Refining a minibinder against a DUF4230 domain-containing protein

The target, a DUF4230 domain-containing protein from Chitinophagaceae: MMKFFYSAIAFPILAVISCHKPPDQRQEVLALRQMGNLATTEYVVTKIVKASDDQTWYKLGDRKILISCQANIKAGVDLTKLAENDVVIEGKNITVYLPPPQMLSLSIPPEKIKVEYKEVSVLRDDFDNAERDALLTQAENQIRNSVKELGVMETTEKNTTLFVNNFLKKLGYESINISYGKRPEINIQHD

The starting binder, 65 residues long: QKKYYEVYLILFYYGGDMSREEAEKLAEENKNLSDEEILEKMIEYAKKNPDDDVEFVRVKFYFPP

Predicted starting complex, target first:
Amino acid sequence: MMKFFYSAIAFPILAVISCHKPPDQRQEVLALRQMGNLATTEYVVTKIVKASDDQTWYKLGDRKILISCQANIKAGVDLTKLAENDVVIEGKNITVYLPPPQMLSLSIPPEKIKVEYKEVSVLRDDFDNAERDALLTQAENQIRNSVKELGVMETTEKNTTLFVNNFLKKLGYESINISYGKRPEINIQHD
Amino acid sequence: QKKYYEVYLILFYYGGDMSREEAEKLAEENKNLSDEEILEKMIEYAKKNPDDDVEFVRVKFYFPP
Repeated sequence: MMKFFYSAIAFPILAVISCHKPPDQRQEVLALRQMGNLATTEYVVTKIVKASDDQTWYKLGDRKILISCQANIKAGVDLTKLAENDVVIEGKNITVYLPPPQMLSLSIPPEKIKVEYKEVSVLRDDFDNAERDALLTQAENQIRNSVKELGVMETTEKNTTLFVNNFLKKLGYESINISYGKRPEINIQHD
Repeated sequence: QKKYYEVYLILFYYGGDMSREEAEKLAEENKNLSDEEILEKMIEYAKKNPDDDVEFVRVKFYFPP
């Protein structure tokens, strides 16, 4: 049931846009702020964490443990930081300066932590929980760094640009430019 | 109309010396393996290569409407 009676009683957001007297067109774009932290990219990383306390070169009776863990990393853009001056409208041409991408969360679910292999000689104590937790802390840091090296921020920009471009096309813009970071200062031109 | 969707790109990363392009090639070669089969390969590699880091990375693209 698409409602085809839009004319004089127009309350749809699109009808408000078409009237030329609606709120500033910039405010319709700034509605993106209502989305808050927009997550557009997720990395799922499985890591093997290895430890051996083979501190002696004798290599006898060493403890060895392999732990697998899986981390979920979400990255995106904090759209609440989109400001009025970040939106430049010239007819059907629009430029939007978005806040830069950031890592929104990293989590390692407890159910995704497994001991995959363990070898403890009869001459040595088993790994305790504190040693295991230290290994997982190291793994978290390594995963965080690996995700950055794999280009999570570039991927997040690409995904966020696709989303915002589609949103702006639905608002009726025809030439859309999306950038990240601060709006460039306007410089005095010299002849 | 508009759809929500996920796109998987699986990357392998061994030892920290592998480039992204090499990891993507390895991922393409192993794209039909289950996560369990991949984990088994990672464990066997880790046992043989005690000094190497072993990671398996899955990338999801996430497009809200």

Every structure and outcome here is a model's prediction; none comes from an experiment. The binder's second strand and the loop after it pair, backbone to backbone, with target residues Thr40 to Ile48. Binder side chains also reach the target's helices around Leu150 and Asn159, while the binder's second helix rests against target Ile48, Leu66, Glu116 and Tyr117. Each step changes the parent, the best binder so far, and is compared with it.

1. Lys2, in a binder loop, has no lasting contact with the target. If we introduce Lys2Val, is binding predicted to drop? No, it is predicted to stay about level, and the parent stands. Valine makes no lasting contact either, which probably explains the indifference.

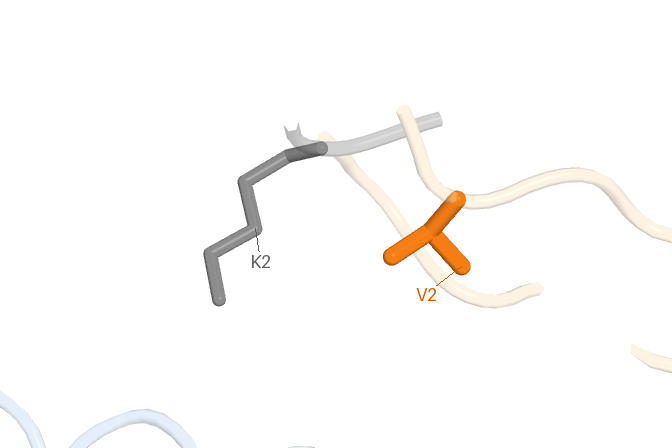
Lys2Val, with the old binder laid onto the new pose, the old side chain gray and the new orange; target residues, blue in close-ups, are too distant to draw here. The close-ups each come from a single predicted structure, whose polar contacts are dashed; the text counts only contacts that most of the models share.

2. Met42, in the binder's second helix, lies against target Thr46 and Ile48. Does predicted binding rise after Met42Phe? No, it falls, so methionine stays. The model cannot place this variant reliably, leaving no contacts to interpret. Perhaps a rigid ring fits poorly where a flexible chain can adapt.

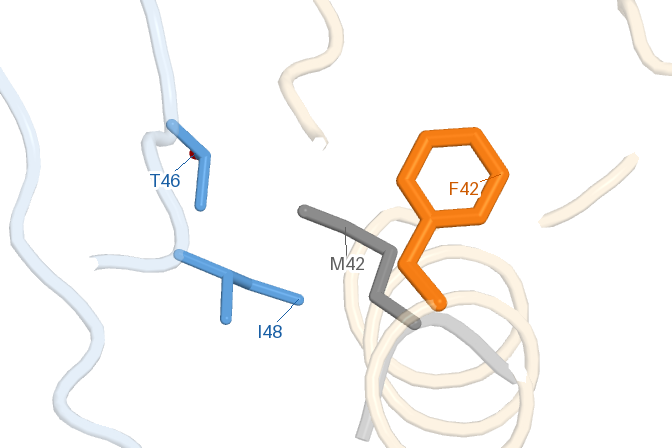
Met42Phe, with target Thr46 and Ile48.

3. Tyr62, in the loop after the binder's second strand, touches target Thr40 and shares a backbone hydrogen bond with it. Is Tyr62Leu bad news for binding? No, good news: predicted binding rises, and this becomes the parent. Leucine keeps the bond and nestles against target Ala39, Thr40, Thr41 and Glu42, although binder Phe63 loses target Leu162. A compact, branched side chain seems to fit this surface more closely.

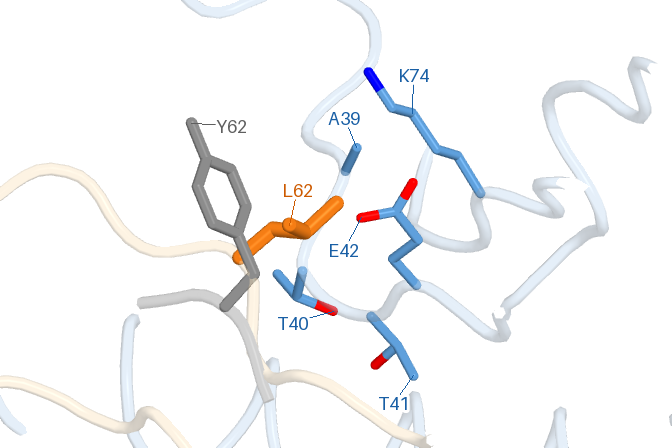
Tyr62Leu, with target Ala39 to Glu42 and Lys74.

4. Next along the loop, Phe63 touches target Thr40 and Phe163. What is Phe63Tyr likely to do to binding? Very little, the prediction says, so the parent stays. Tyrosine keeps both partners and adds target Leu38, suggesting that the shared ring matters more than the hydroxyl.

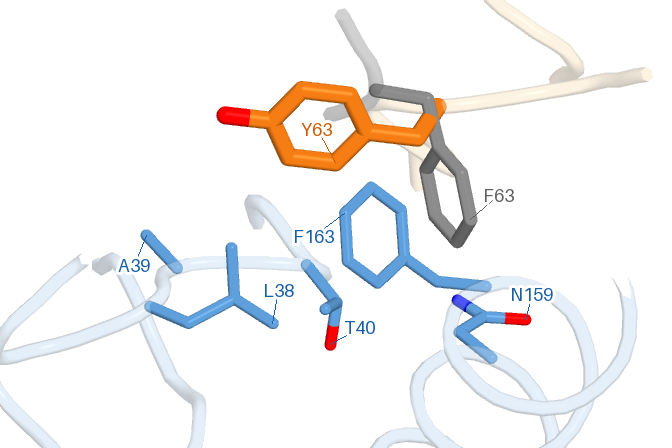
Phe63Tyr, with target Leu38 to Thr40, Asn159 and Phe163.

5. Leu62 covers target Ala39 to Glu42 and bonds to the Thr40 backbone. Suppose we make Leu62Lys: is binding predicted to drop? Yes, sharply, and leucine stays. Lysine forms a salt bridge with target Glu42 but sits near the positive target Lys74, and both leucine's packing and its backbone bond disappear. Those losses and the repulsion probably outweigh the bridge, as well as new contacts from binder Tyr13 and Pro64 to target Leu150 and Leu38.

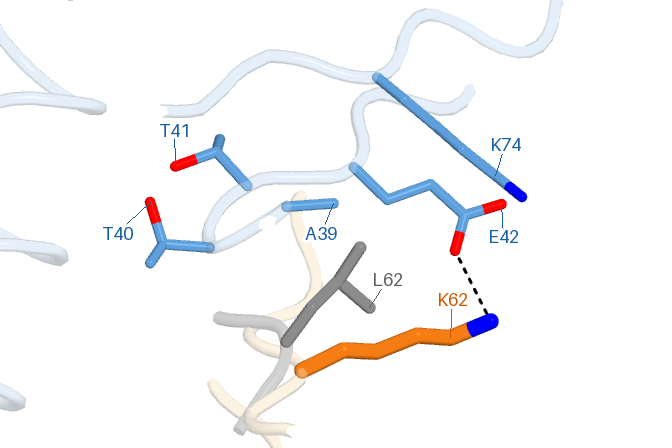
Leu62Lys, with target Ala39 to Glu42 and Lys74.

6. Phe61 ends the binder's second strand, leaning on target Asn159. Does binding rise after Phe61Tyr? No, it is predicted to stay roughly flat, and we keep the parent. Tyrosine touches target Leu162 as well as Asn159, but either ring apparently serves against this helix.

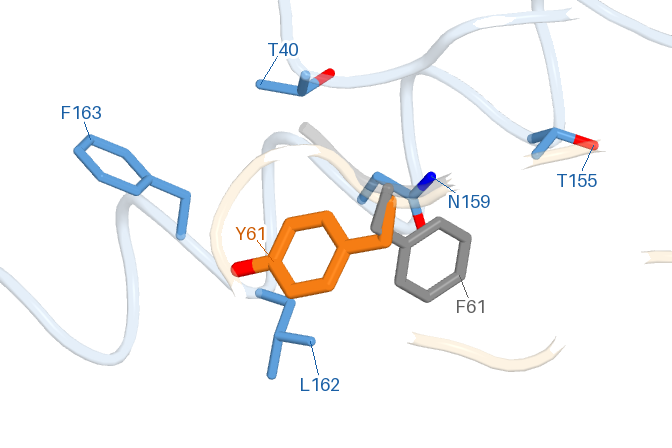
Phe61Tyr, with target Thr155, Asn159, Leu162 and Phe163.

7. Glu55, on the same strand, lies against target Lys47, forms a salt bridge with it and hydrogen-bonds to target Ser146. Does Glu55Met spell trouble for binding? No, predicted binding improves, giving a new parent. Methionine gives up both polar bonds but touches both residues and reaches target Leu150, while binder Met42 loses target Thr46. Covering nonpolar surface is plausibly worth more here than bonds for which water competes.

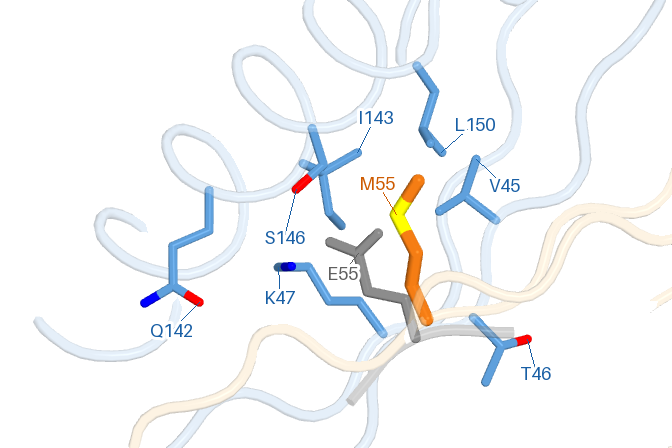
Glu55Met, with target Val45, Lys47, Ser146 and Leu150.

8. In this parent, Phe63 meets target Leu38, Thr40 and Phe163. What is Phe63Tyr likely to do in this setting? Next to nothing for predicted binding, so phenylalanine remains. Tyrosine adds target Ala39 to those partners, another sign that an extra contact need not bring a benefit.

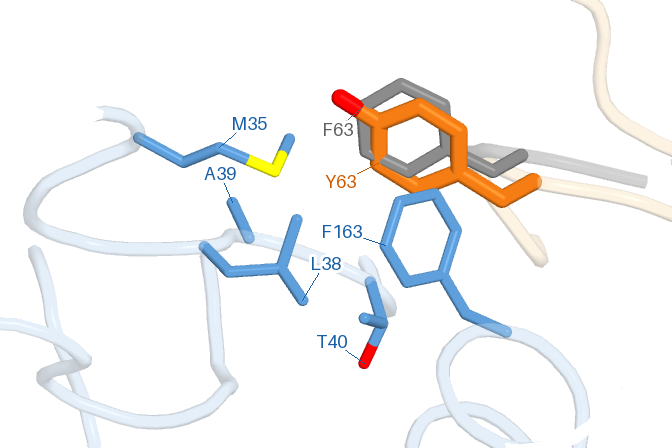
Phe63Tyr, with target Met35, Leu38 to Thr40 and Phe163.

9. Lys60, on the binder's second strand, touches target Glu42 and pairs with its backbone. Assuming Lys60Arg, should we expect binding to drop? No, it is predicted to hold about level, and lysine stays. Arginine keeps the backbone bond and makes a salt bridge to the same glutamate. Lysine makes that bridge in the starting design, so the two may be interchangeable.

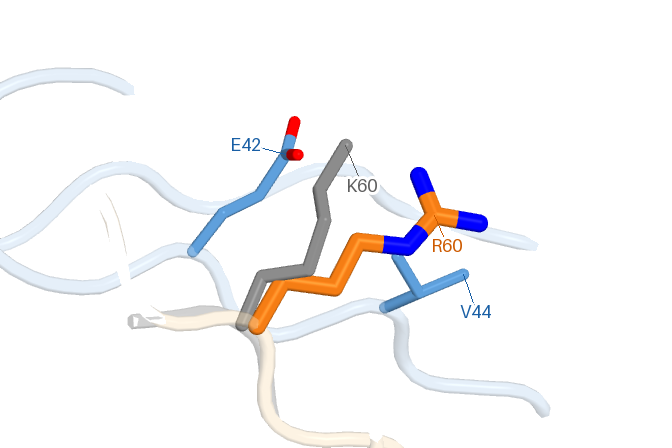
Lys60Arg, with target Glu42 and Val44.

10. Tyr13, on the binder's first strand, rests on target Leu150. Will binding rise after Tyr13Ile? No, the prediction is essentially flat, and the parent stands. Isoleucine covers the same leucine, presumably about as well. Elsewhere, binder Met55 gains target Val45 and binder Phe61 loses a contact with target Leu162.

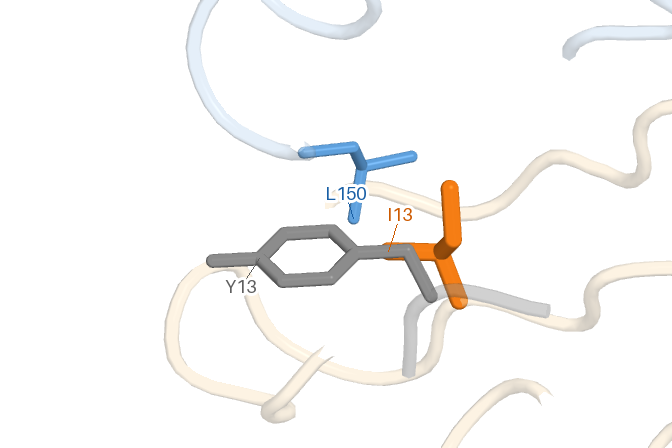
Tyr13Ile, with target Leu150.

11. Arg58, midway along the binder's second strand, pairs its backbone with target Val44. Is Arg58Lys bad news? No, it is neutral news for predicted binding, and arginine stays. Lysine makes the same bond, as we might expect when the backbone does the work. Binder Phe12 picks up target Leu150, while binder Phe63 lets go of target Leu38.

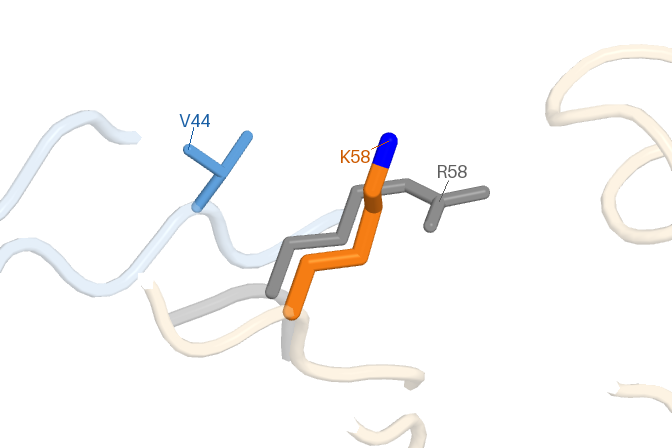
Arg58Lys, with target Val44.

12. Back in the loop, Leu62 spans target Ala39 to Glu42 and bonds to Thr40. What is Leu62Phe likely to do to binding? Diminish it, by the prediction, so leucine is kept. Phenylalanine preserves the backbone bond but lies against target Glu42 alone. Binder Phe63 loses target Leu38, though binder Pro64 gains target Met35, Leu38 and Phe163. As with tyrosine, a flat ring seems a poorer fit here.

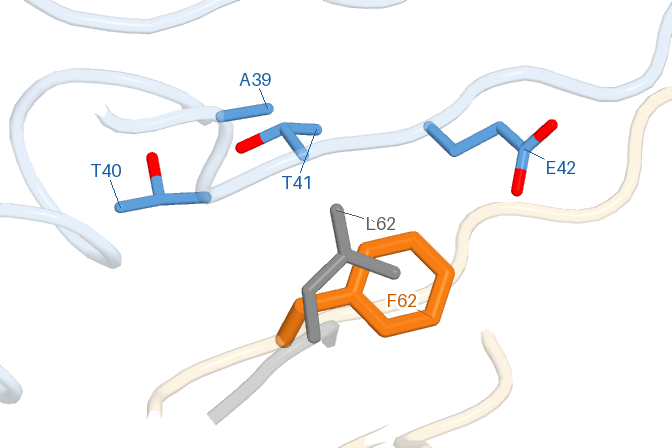
Leu62Phe, with target Ala39 to Glu42.

13. Asp52, in the loop before the binder's second strand, hydrogen-bonds through its backbone to target Lys50. If we introduce Asp52Glu, is binding predicted to drop? No, it is predicted to stay much the same, and the parent remains. Glutamate only grazes that lysine, so the original bond probably contributes little.

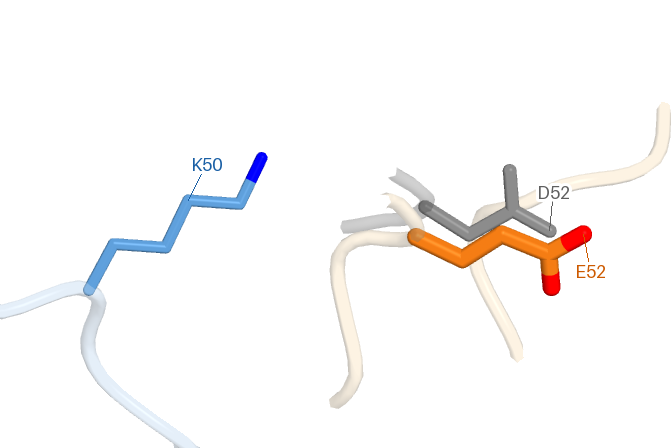
Asp52Glu, with target Lys50.

14. Met55 reaches from the binder's strand to target Lys47, Ser146 and Leu150. Does predicted binding rise after Met55Asp? No, it falls, and methionine stays. Aspartate restores glutamate's salt bridge and hydrogen bond, and binder Met42 regains target Thr46, but position 55 no longer reaches target Leu150. Both acids trail methionine, which supports the inference that nonpolar coverage matters more here.

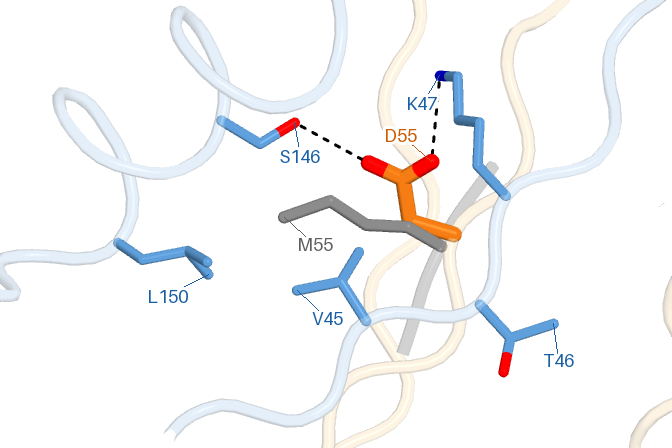
Met55Asp, with target Val45 to Lys47, Ser146 and Leu150.

15. Ile38, in the binder's second helix, has no persistent target contact. Is Ile38Leu bad news for binding? No, predicted binding rises, and the change is kept. Leucine also stays off the target, but binder Ile10, Met42 and Lys47 gain target Tyr43, Lys47 and Trp57 respectively, while binder Phe61 loses target Leu162. No direct contact explains the gain; a shift in the binder's internal packing might.

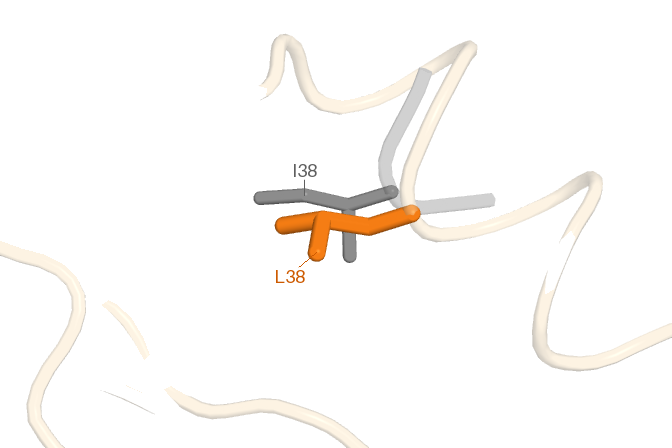
Ile38Leu, with no target residue near enough to draw.

The best design carries Ile38Leu + Glu55Met + Tyr62Leu. It is predicted to bind far better than the starting binder, and its interface is modelled with confidence.

Its sequence: QKKYYEVYLILFYYGGDMSREEAEKLAEENKNLSDEELLEKMIEYAKKNPDDDVMFVRVKFLFPP

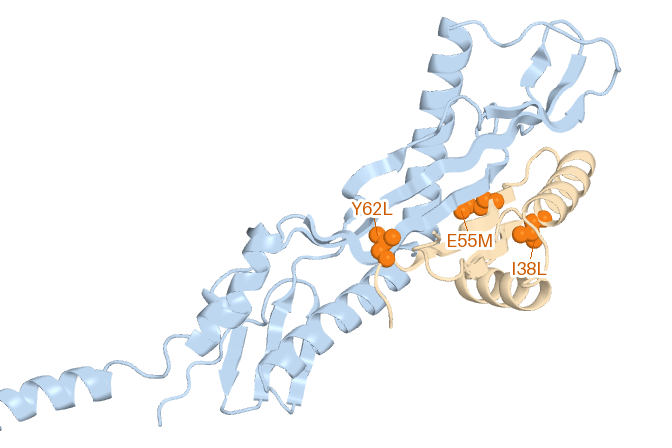
The whole final complex, with the target pale blue, the binder pale orange and the side chains that differ from the start as orange spheres.

So what does this target want? The predictions favor a binder that pairs with its strand, with binder residues 54, 56, 58, 60 and 62 bonding to the backbones of target Ile48, Thr46, Val44, Glu42 and Thr40. On that frame they favor well-fitted nonpolar side chains: leucine at binder position 62, against the surface around target Thr40, and methionine at 55, long enough to reach target Leu150. In the binder's second helix they prefer methionine at 42 and, away from the interface, leucine at 38.

The predictions accept phenylalanine or tyrosine at binder positions 61 and 63, lysine or arginine at 58 and 60, and tyrosine or isoleucine at 13. They advise against phenylalanine at 42, an acid at 55, and an aromatic ring or especially lysine at 62. At both 55 and 62, they favor close nonpolar packing over an available salt bridge.